# Nanobody substitutions against an Lrp/AsnC family regulator

A tyrosine at the end of a strand was the landmark of this site on an Lrp/AsnC family transcriptional regulator from the Stenosarchaea group. The starting nanobody ran its CDR3 along that strand, while CDR1, CDR2 and the framework met neighboring strands and loops. Nothing was measured: all structures and binding outcomes were computed predictions.

Target (possibly a single domain): MTVAYVLCVVSSGTEKETLDKLSQYDGVTDSFIVYGEYDIVLKIEVDSTDELRKFMTDVVRNIPAIERTTTLITI

Starting nanobody: EVQLVESGGGLVQAGGSLRLSCAASGFTSEIFMTTWYRQAPGKEREWVAAILSNGGINYADSVKGRFTISRDNSKNTVYLQMNSLKPEDTAVYYCNVLERIGEGHLLSYWGQGTQVTVSS

Structure prediction before any mutation:
Amino acid sequence: MTVAYVLCVVSSGTEKETLDKLSQYDGVTDSFIVYGEYDIVLKIEVDSTDELRKFMTDVVRNIPAIERTTTLITI
Amino acid sequence: EVQLVESGGGLVQAGGSLRLSCAASGFTSEIFMTTWYRQAPGKEREWVAAILSNGGINYADSVKGRFTISRDNSKNTVYLQMNSLKPEDTAVYYCNVLERIGEGHLLSYWGQGTQVTVSS
């Protein structure tokens, strides 16, 4: 089990739509709207770091509104 | 009023140590996550270390094994112990707090930063 937090900055006006899309993925176990310089925080729970990498690569590529991400992996 | 005050920066020789503090005051809700970031001149801000309300701890690869994040709940202060410092650690270090303000909602706060300079 790998637990990570992904902090996202998204295009202006896309926060709710982007959060709704991200929340549909099974590995996303919690999601938050952020008021400040970040827009969204995701809690990700997956079986391995390889699955986390695939999620980040595949999901980020499919959501052009996401401008930046920072991933924090809980040890 | 919410305040975040970083302290403990300074000039240190390579191989030396510093301890940074992020003192939080005025928060009325749970602090969900506290993160240290740093920004060197001409570079993008990068994350360094984080501690979550549940005690989860994370480090960037570049500092793992050298830096330790910790929290003193009685003082509402998060620390970054920086050992084996290198010139590339030179940066302004910023504390960021995500405050939980409702179901599914966080509010982000930044401190003013503290300068760390590591000389060769």
């Amino acid at each position: 089990m790998t637990v990570a937090y992904v902090l996202c900055v998204v295009s202006s006006g896309t926060e709710k739509e982007t959060l709704d899309k991200l929340s549909q993925y099974d590995g996303v176990t919690d999601s938050f709207i952020v008021y400040g310089e970040y827009d969204i925080v995701l809690k990700i729970e997956v079986d391995s770091t390889d699955e986390l990498r695939k999620f980040m690569t595949d999901v980020v590529r499919n959501i052009p509104a996401i401008e930046r991400t920072t991933t924090l992996i809980t040890i | 009023e919410v305040q975040l005050v970083e302290s403990g920066g300074g000039l240190v020789q390579a191989g030396g140590s510093l301890r940074l503090s992020c003192a939080a005051s005025g928060f009325t809700s749970e602090i969900f996550m506290t993160t240290w970031y740093r920004q060197a001149p001409g570079k993008e801000r990068e994350w360094v270390a984080a501690i979550l309300s549940n005690g989860g701890i994370n480090y960037a690869d570049s500092v793992k094994g050298r830096f330790t994040i910790s929290r003193d709940n009685s003082k509402n202060t998060v620390y970054l112990q920086m050992n084996s410092l290198k010139p590339e650690d030179t940066a302004v270090y910023y504390c960021n707090v995500l405050e939980r303000i409702g179901e599914g909602h966080l509010l982000s706060y930044w401190g003013q930063g503290t300068q760390v300079t590591v000389s060769s």

Numbering is sequential along each chain and follows no antibody scheme. Every substitution was made in the binder, starting from the best design so far, the incumbent.

## 1. S108E

S108 in CDR3 shared a backbone hydrogen bond with target Y35. For predicted binding, S108E was beneficial, and it was carried forward. Glutamate kept that bond, lay against target G36 and E37, and hydrogen-bonded to the backbone of E37 and Y38. Its longer reach probably secured this loop despite the nearby negative charge.

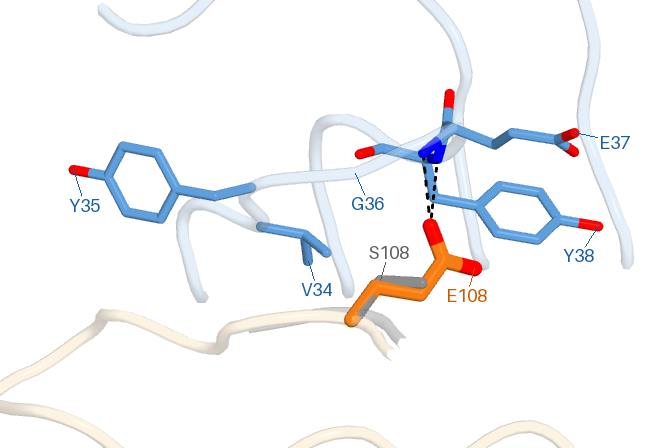
S108E beside target Y35, G36, E37 and Y38, with the old side chain gray, the new one orange and the target blue. Here and below, any dashes link polar atoms that lie close in one sampled model; the text follows the consensus of the predictions, so the two can differ.

## 2. L98Y + L106F

In CDR3, L98 grazed target V34 and V41. L106 nestled against both and target F32, with backbone hydrogen bonds to I33 and Y35. The pair's computed effect was severely detrimental. No reliable complex emerged; two added rings may have crowded the patch, though neither was tested alone.

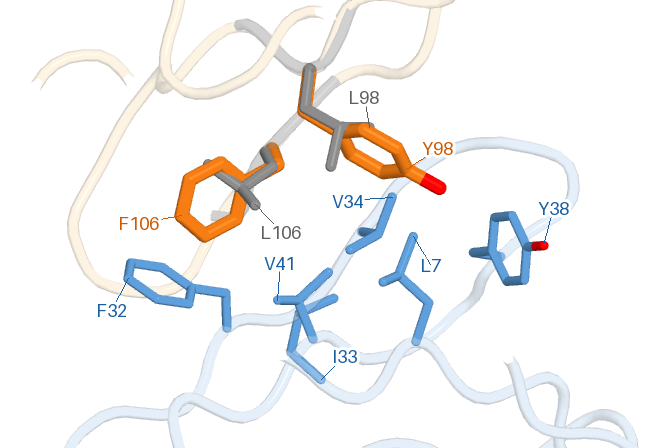
L98Y + L106F near target F32, V34 and V41, with the designs superimposed.

## 3. L52F

L52 in CDR2 rested on target Y5. L52F registered as a possible no-op for predicted affinity, so the incumbent stayed. The ring additionally reached target L72 and T74, but binder M33 lost Y5 and binder N58 lost T74. Gains and losses perhaps canceled.

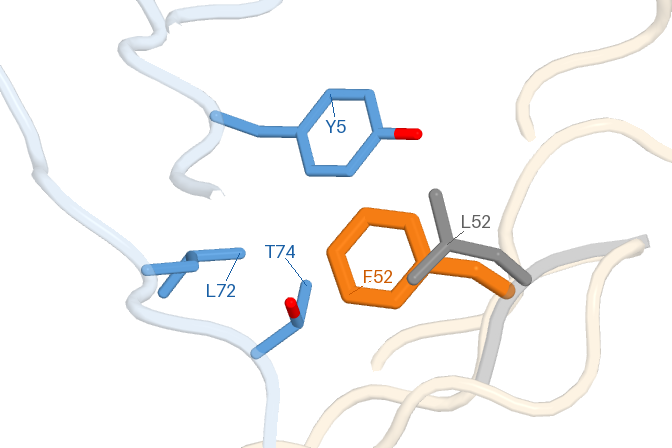
L52F with target Y5, L72 and T74.

## 4. H105F + L107N

In CDR3, H105 lay against target I33 and Y35, hydrogen-bonding to the latter, and L107 also contacted Y35. The variant was predicted to bind tighter and became the incumbent. F105 kept the packing without the hydrogen bond, N107 only brushed Y35, and binder R100 gained target F32. A nonpolar ring may suit I33 and Y35 better, but neither substitution was isolated.

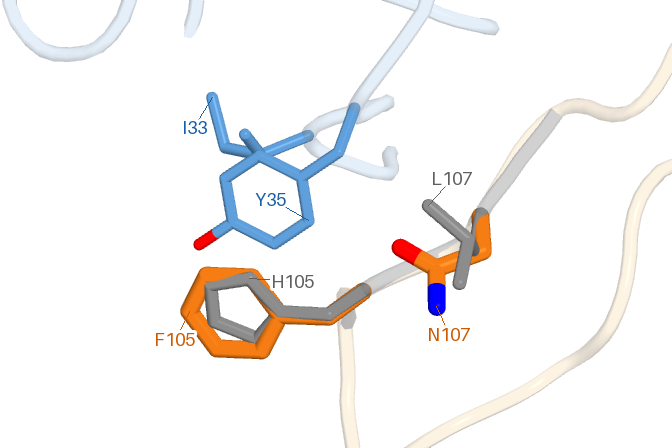
H105F + L107N with target I33 and Y35.

## 5. L106R

L106 occupied the patch formed by target F32, V34 and V41. In the model, L106R was a steep regression from the incumbent. No dependable pose was found, plausibly because a long, charged side chain suits a hydrophobic patch poorly.

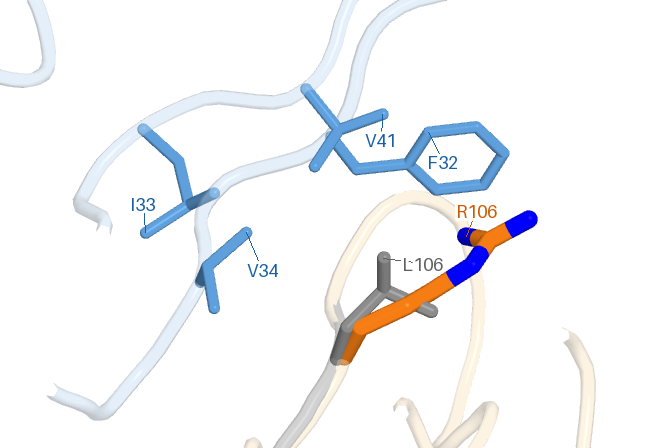
L106R near target F32, V34 and V41, with the designs superimposed.

## 6. L106A

The same leucine combined side-chain packing with backbone bonds to target I33 and Y35. With L106A, the modelled association deteriorated sharply. The binder docked differently, placing A106 against target L72 with backbone bonds to I73 and I75. A methyl group was probably too small to anchor CDR3 firmly.

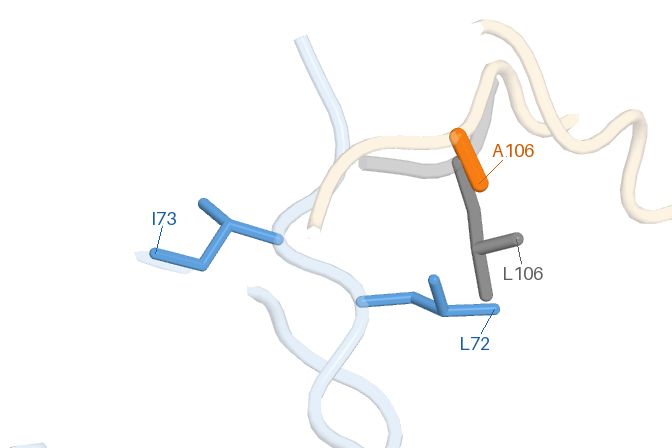
L106A with target L72 and I73, with the designs superimposed.

## 7. F105E + L106A

F105 covered target I33 and Y35, while L106 met target F32, V34 and V41. For predicted binding, the pair was very harmful. E105 contacted and hydrogen-bonded to Y35 but lost I33, and A106 kept only its backbone bonds. A new salt bridge from binder R100 to target D30 apparently could not replace the hydrophobic packing.

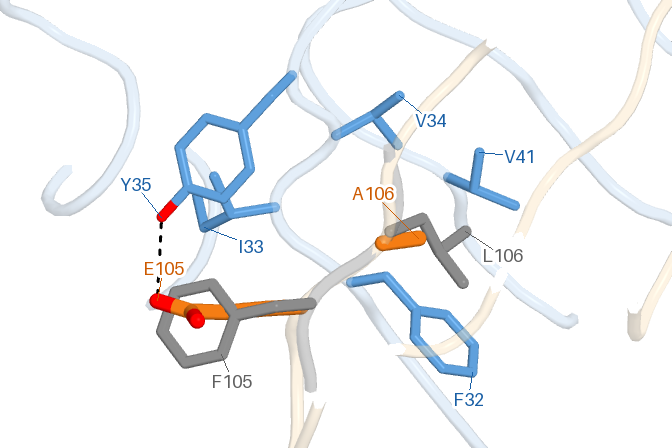
F105E + L106A with target F32, I33, V34, Y35 and V41.

## 8. I57T + F105E

I57 in CDR2 skimmed target T74 and I75; F105 sat on target I33 and Y35. The computed effect was strongly detrimental. T57 remained peripheral, while E105 again traded I33 packing for a hydrogen bond to Y35. That made F105E the likelier cause, although it was never tested alone.

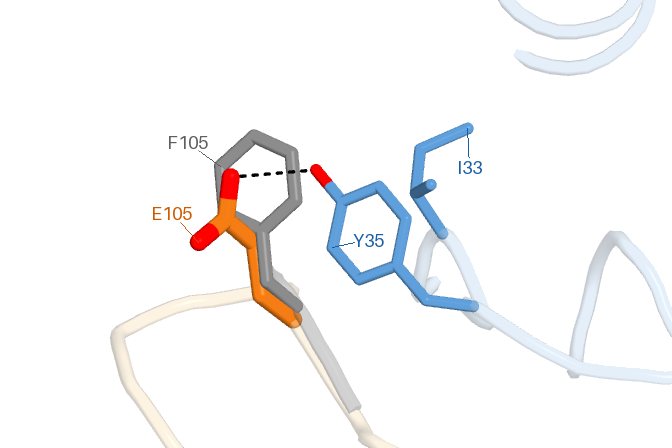
F105E with target I33 and Y35.

## 9. I57T + L106A

I57 lay at the fringe of target T74 and I75, and L106 on target F32, V34 and V41. The prediction flagged a possible large affinity loss. The binder shifted, with A106 backbone-bonded to target I73 and I75 and T57 grazing V34 and Y35. L106A alone had behaved similarly, so it probably sufficed.

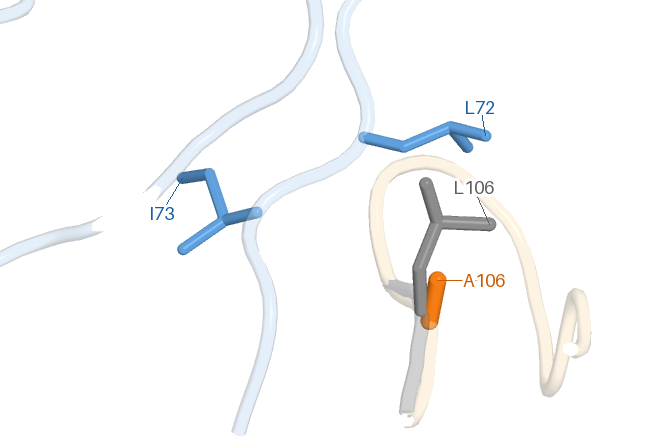
L106A with target L72 and I73, with the designs superimposed.

## 10. F32E + R100K

Binder F32 in CDR1 leaned on target Y5 and F32, and R100 in CDR3 also met target F32. The variant was expected to bind more weakly than the incumbent. E32 hydrogen-bonded to Y5, K100 hardly reached target F32, and binder L52 gained target T74. Reduced cover of the target's aromatic rings could explain the loss, with either substitution contributing.

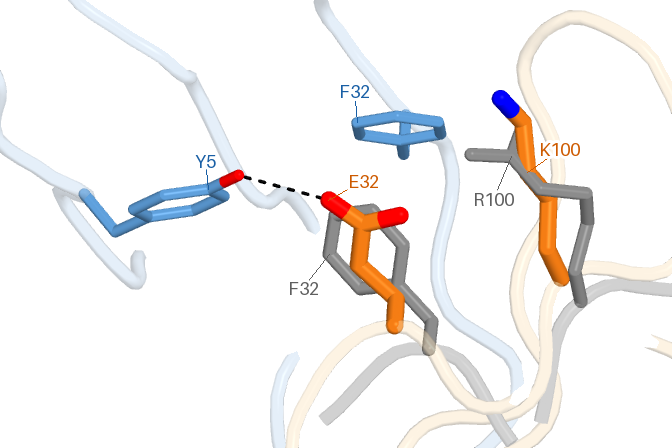
F32E + R100K with target Y5 and F32.

## 11. F32M

Binder F32 formed an aromatic cluster with target Y5 and F32. F32M was a major predicted regression from the incumbent. No credible complex was obtained. Methionine is hydrophobic but lacks a flat ring, suggesting that shape mattered, though the contacts did not explain why it fared worse than the glutamate variant.

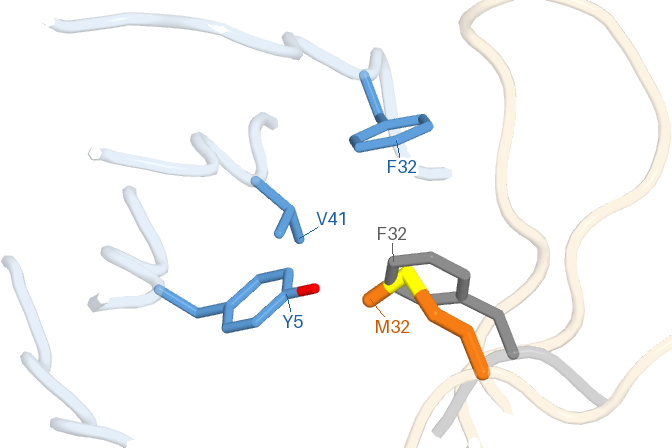
F32M with target Y5, F32 and V41.

## 12. A50Q + N107L

A50 in CDR2 made slight contact with target L72, as N107 did with target Y35. With this pair, the computed association worsened greatly. Both new residues packed more closely on those partners and binder N58 hydrogen-bonded to target T74, but binder W47 lost target T70. Polar glutamine may have disturbed the packing around L72, though N107L could also have contributed.

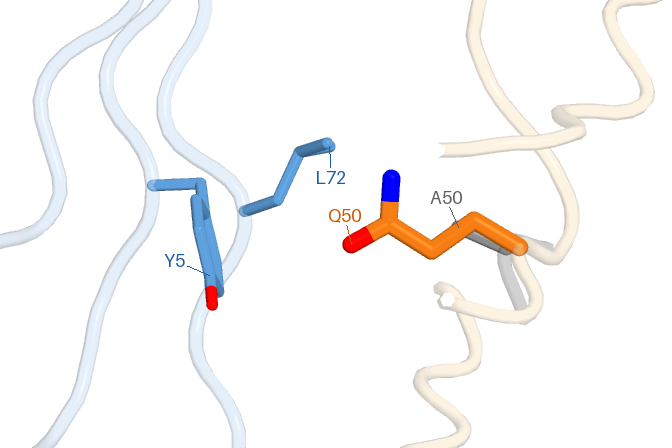
A50Q with target Y5 and L72.

## 13. N58L

N58 in CDR2 lay against target I73 and T74. For predicted binding, N58L was highly beneficial, giving a new incumbent. Leucine reached target Y5, L72 and I73, probably fitting this largely nonpolar surface better than an amide. Binder W47 added I73 packing and a hydrogen bond to target T71's backbone, while binder Y59's backbone bonded to T74.

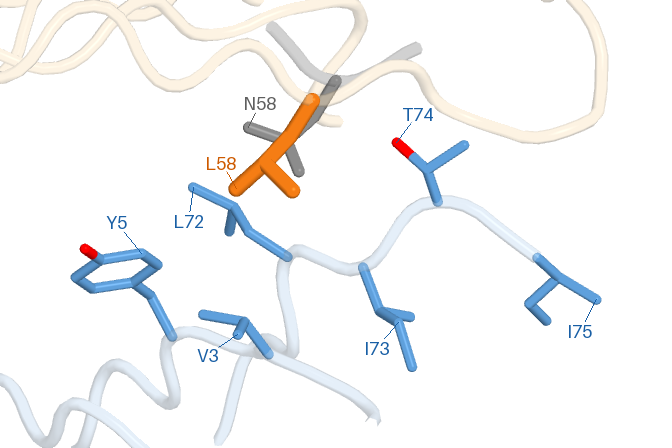
N58L among target V3, Y5, L72, I73 and T74.

## 14. G104D

G104 in CDR3 shared a backbone hydrogen bond with target I33. The modelled effect of G104D was severely detrimental. The pose became unreliable, perhaps because the loop needed glycine's flexibility or had no room for a charged side chain.

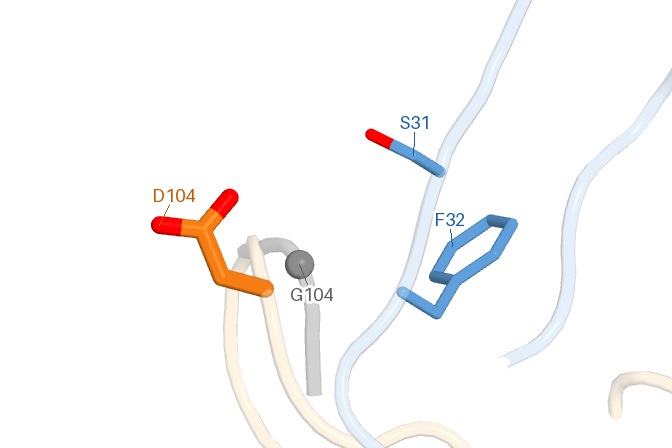
G104D near target S31 and F32, with the designs superimposed.

## 15. N107L + E108A

N107 brushed target Y35, while E108 engaged the target's Y35 to Y38 stretch. The pair was flagged for a possible large loss of predicted affinity. L107 packed against Y35, and binder Y37 and W110 regained contacts with target Y38 and E37, but A108 kept only its backbone bond. Losing glutamate's grip probably hurt, consistent with trial 1, although N107L was not isolated.

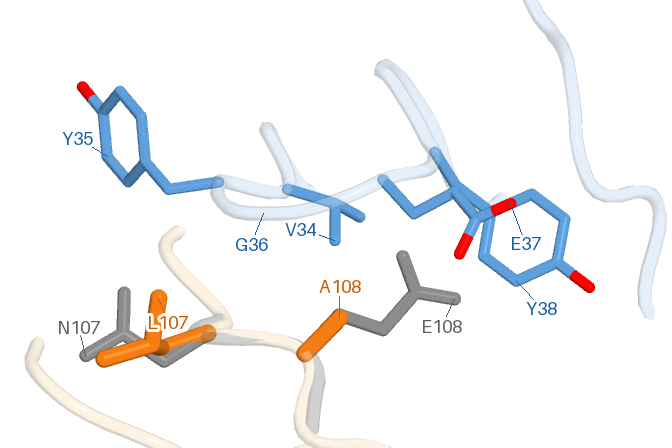
N107L + E108A with target Y35, G36, E37 and Y38.

## 16. N107G

N107 had only glancing contact with target Y35. The N107G variant was predicted to bind more weakly. Glycine stayed marginal, but binder E108 lost its packing on target E37, suggesting that added flexibility loosened the neighboring contact.

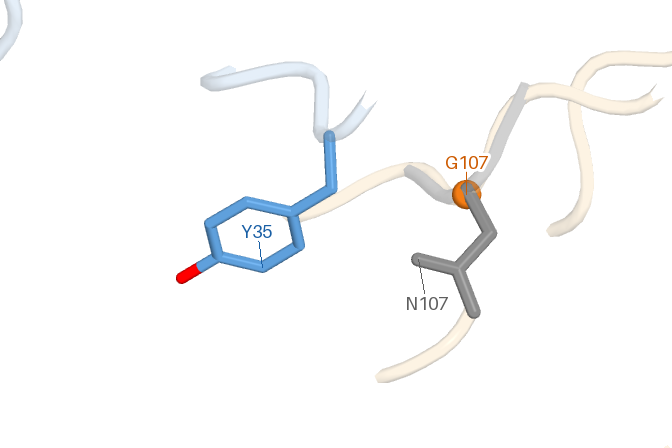
N107G beside target Y35.

## 17. F105Y

F105 spanned target I33 and Y35. In the model, F105Y brought essentially no change, and the incumbent stayed. Tyrosine kept both contacts, and its hydroxyl apparently added little.

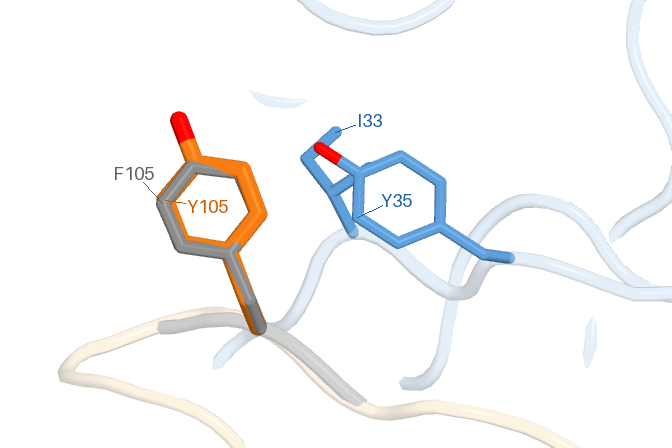
F105Y with target I33 and Y35.

## 18. N107R

N107 sat at the edge of target Y35. With N107R, the predicted association seemed to hold, and the incumbent was retained. Arginine also made little contact, so it probably had room to point toward solvent.

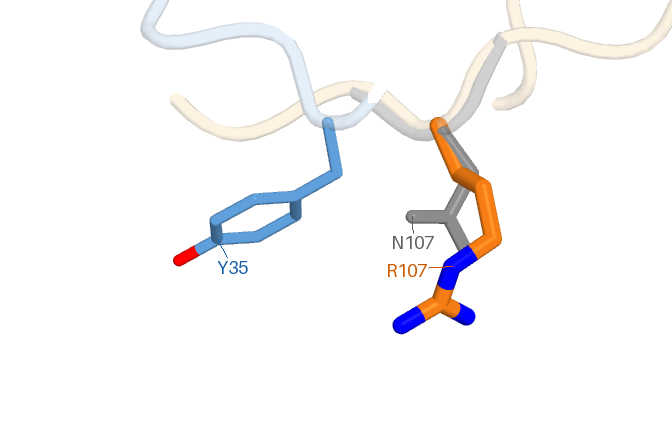
N107R beside target Y35.

## What the target wanted

The best design came from trial 13 and carried N58L + H105F + L107N + S108E. It had a confidently modelled interface and was predicted to bind far better than the start.

Final nanobody: EVQLVESGGGLVQAGGSLRLSCAASGFTSEIFMTTWYRQAPGKEREWVAAILSNGGILYADSVKGRFTISRDNSKNTVYLQMNSLKPEDTAVYYCNVLERIGEGFLNEYWGQGTQVTVSS

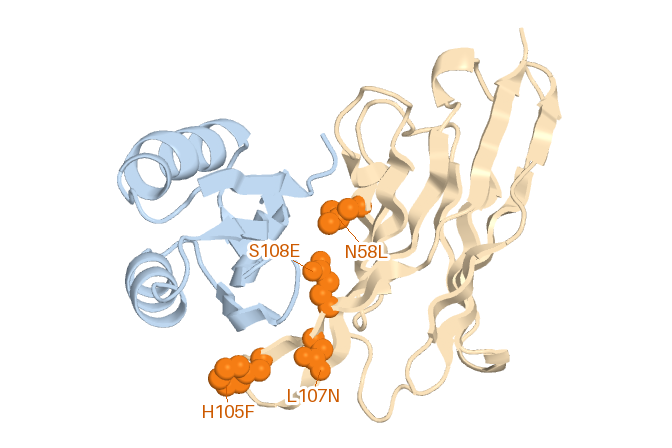
The final complex, with the target pale blue, the binder pale orange and the substituted side chains as orange spheres.

The predictions favored a CDR3 backbone paired with target I33 and Y35. Along it, they preferred glycine at binder 104, phenylalanine or tyrosine at 105, leucine at 106 against target F32, V34 and V41, and glutamate at 108 reaching the backbone of target E37 and Y38. Binder 107 accepted asparagine or arginine.

Around target Y5 and L72, the predictions favored hydrophobic cover: phenylalanine at binder 32 and leucine at 58, alongside M33, W47 and L52. Framework R45 kept a salt bridge to target E37.

They disfavored shrinking or charging binder L106, aspartate at 104, losing the ring at 32 and glycine at 107. Glutamate at 105 appeared only in poorly performing pairs, and extra bulk at 52 brought no predicted gain.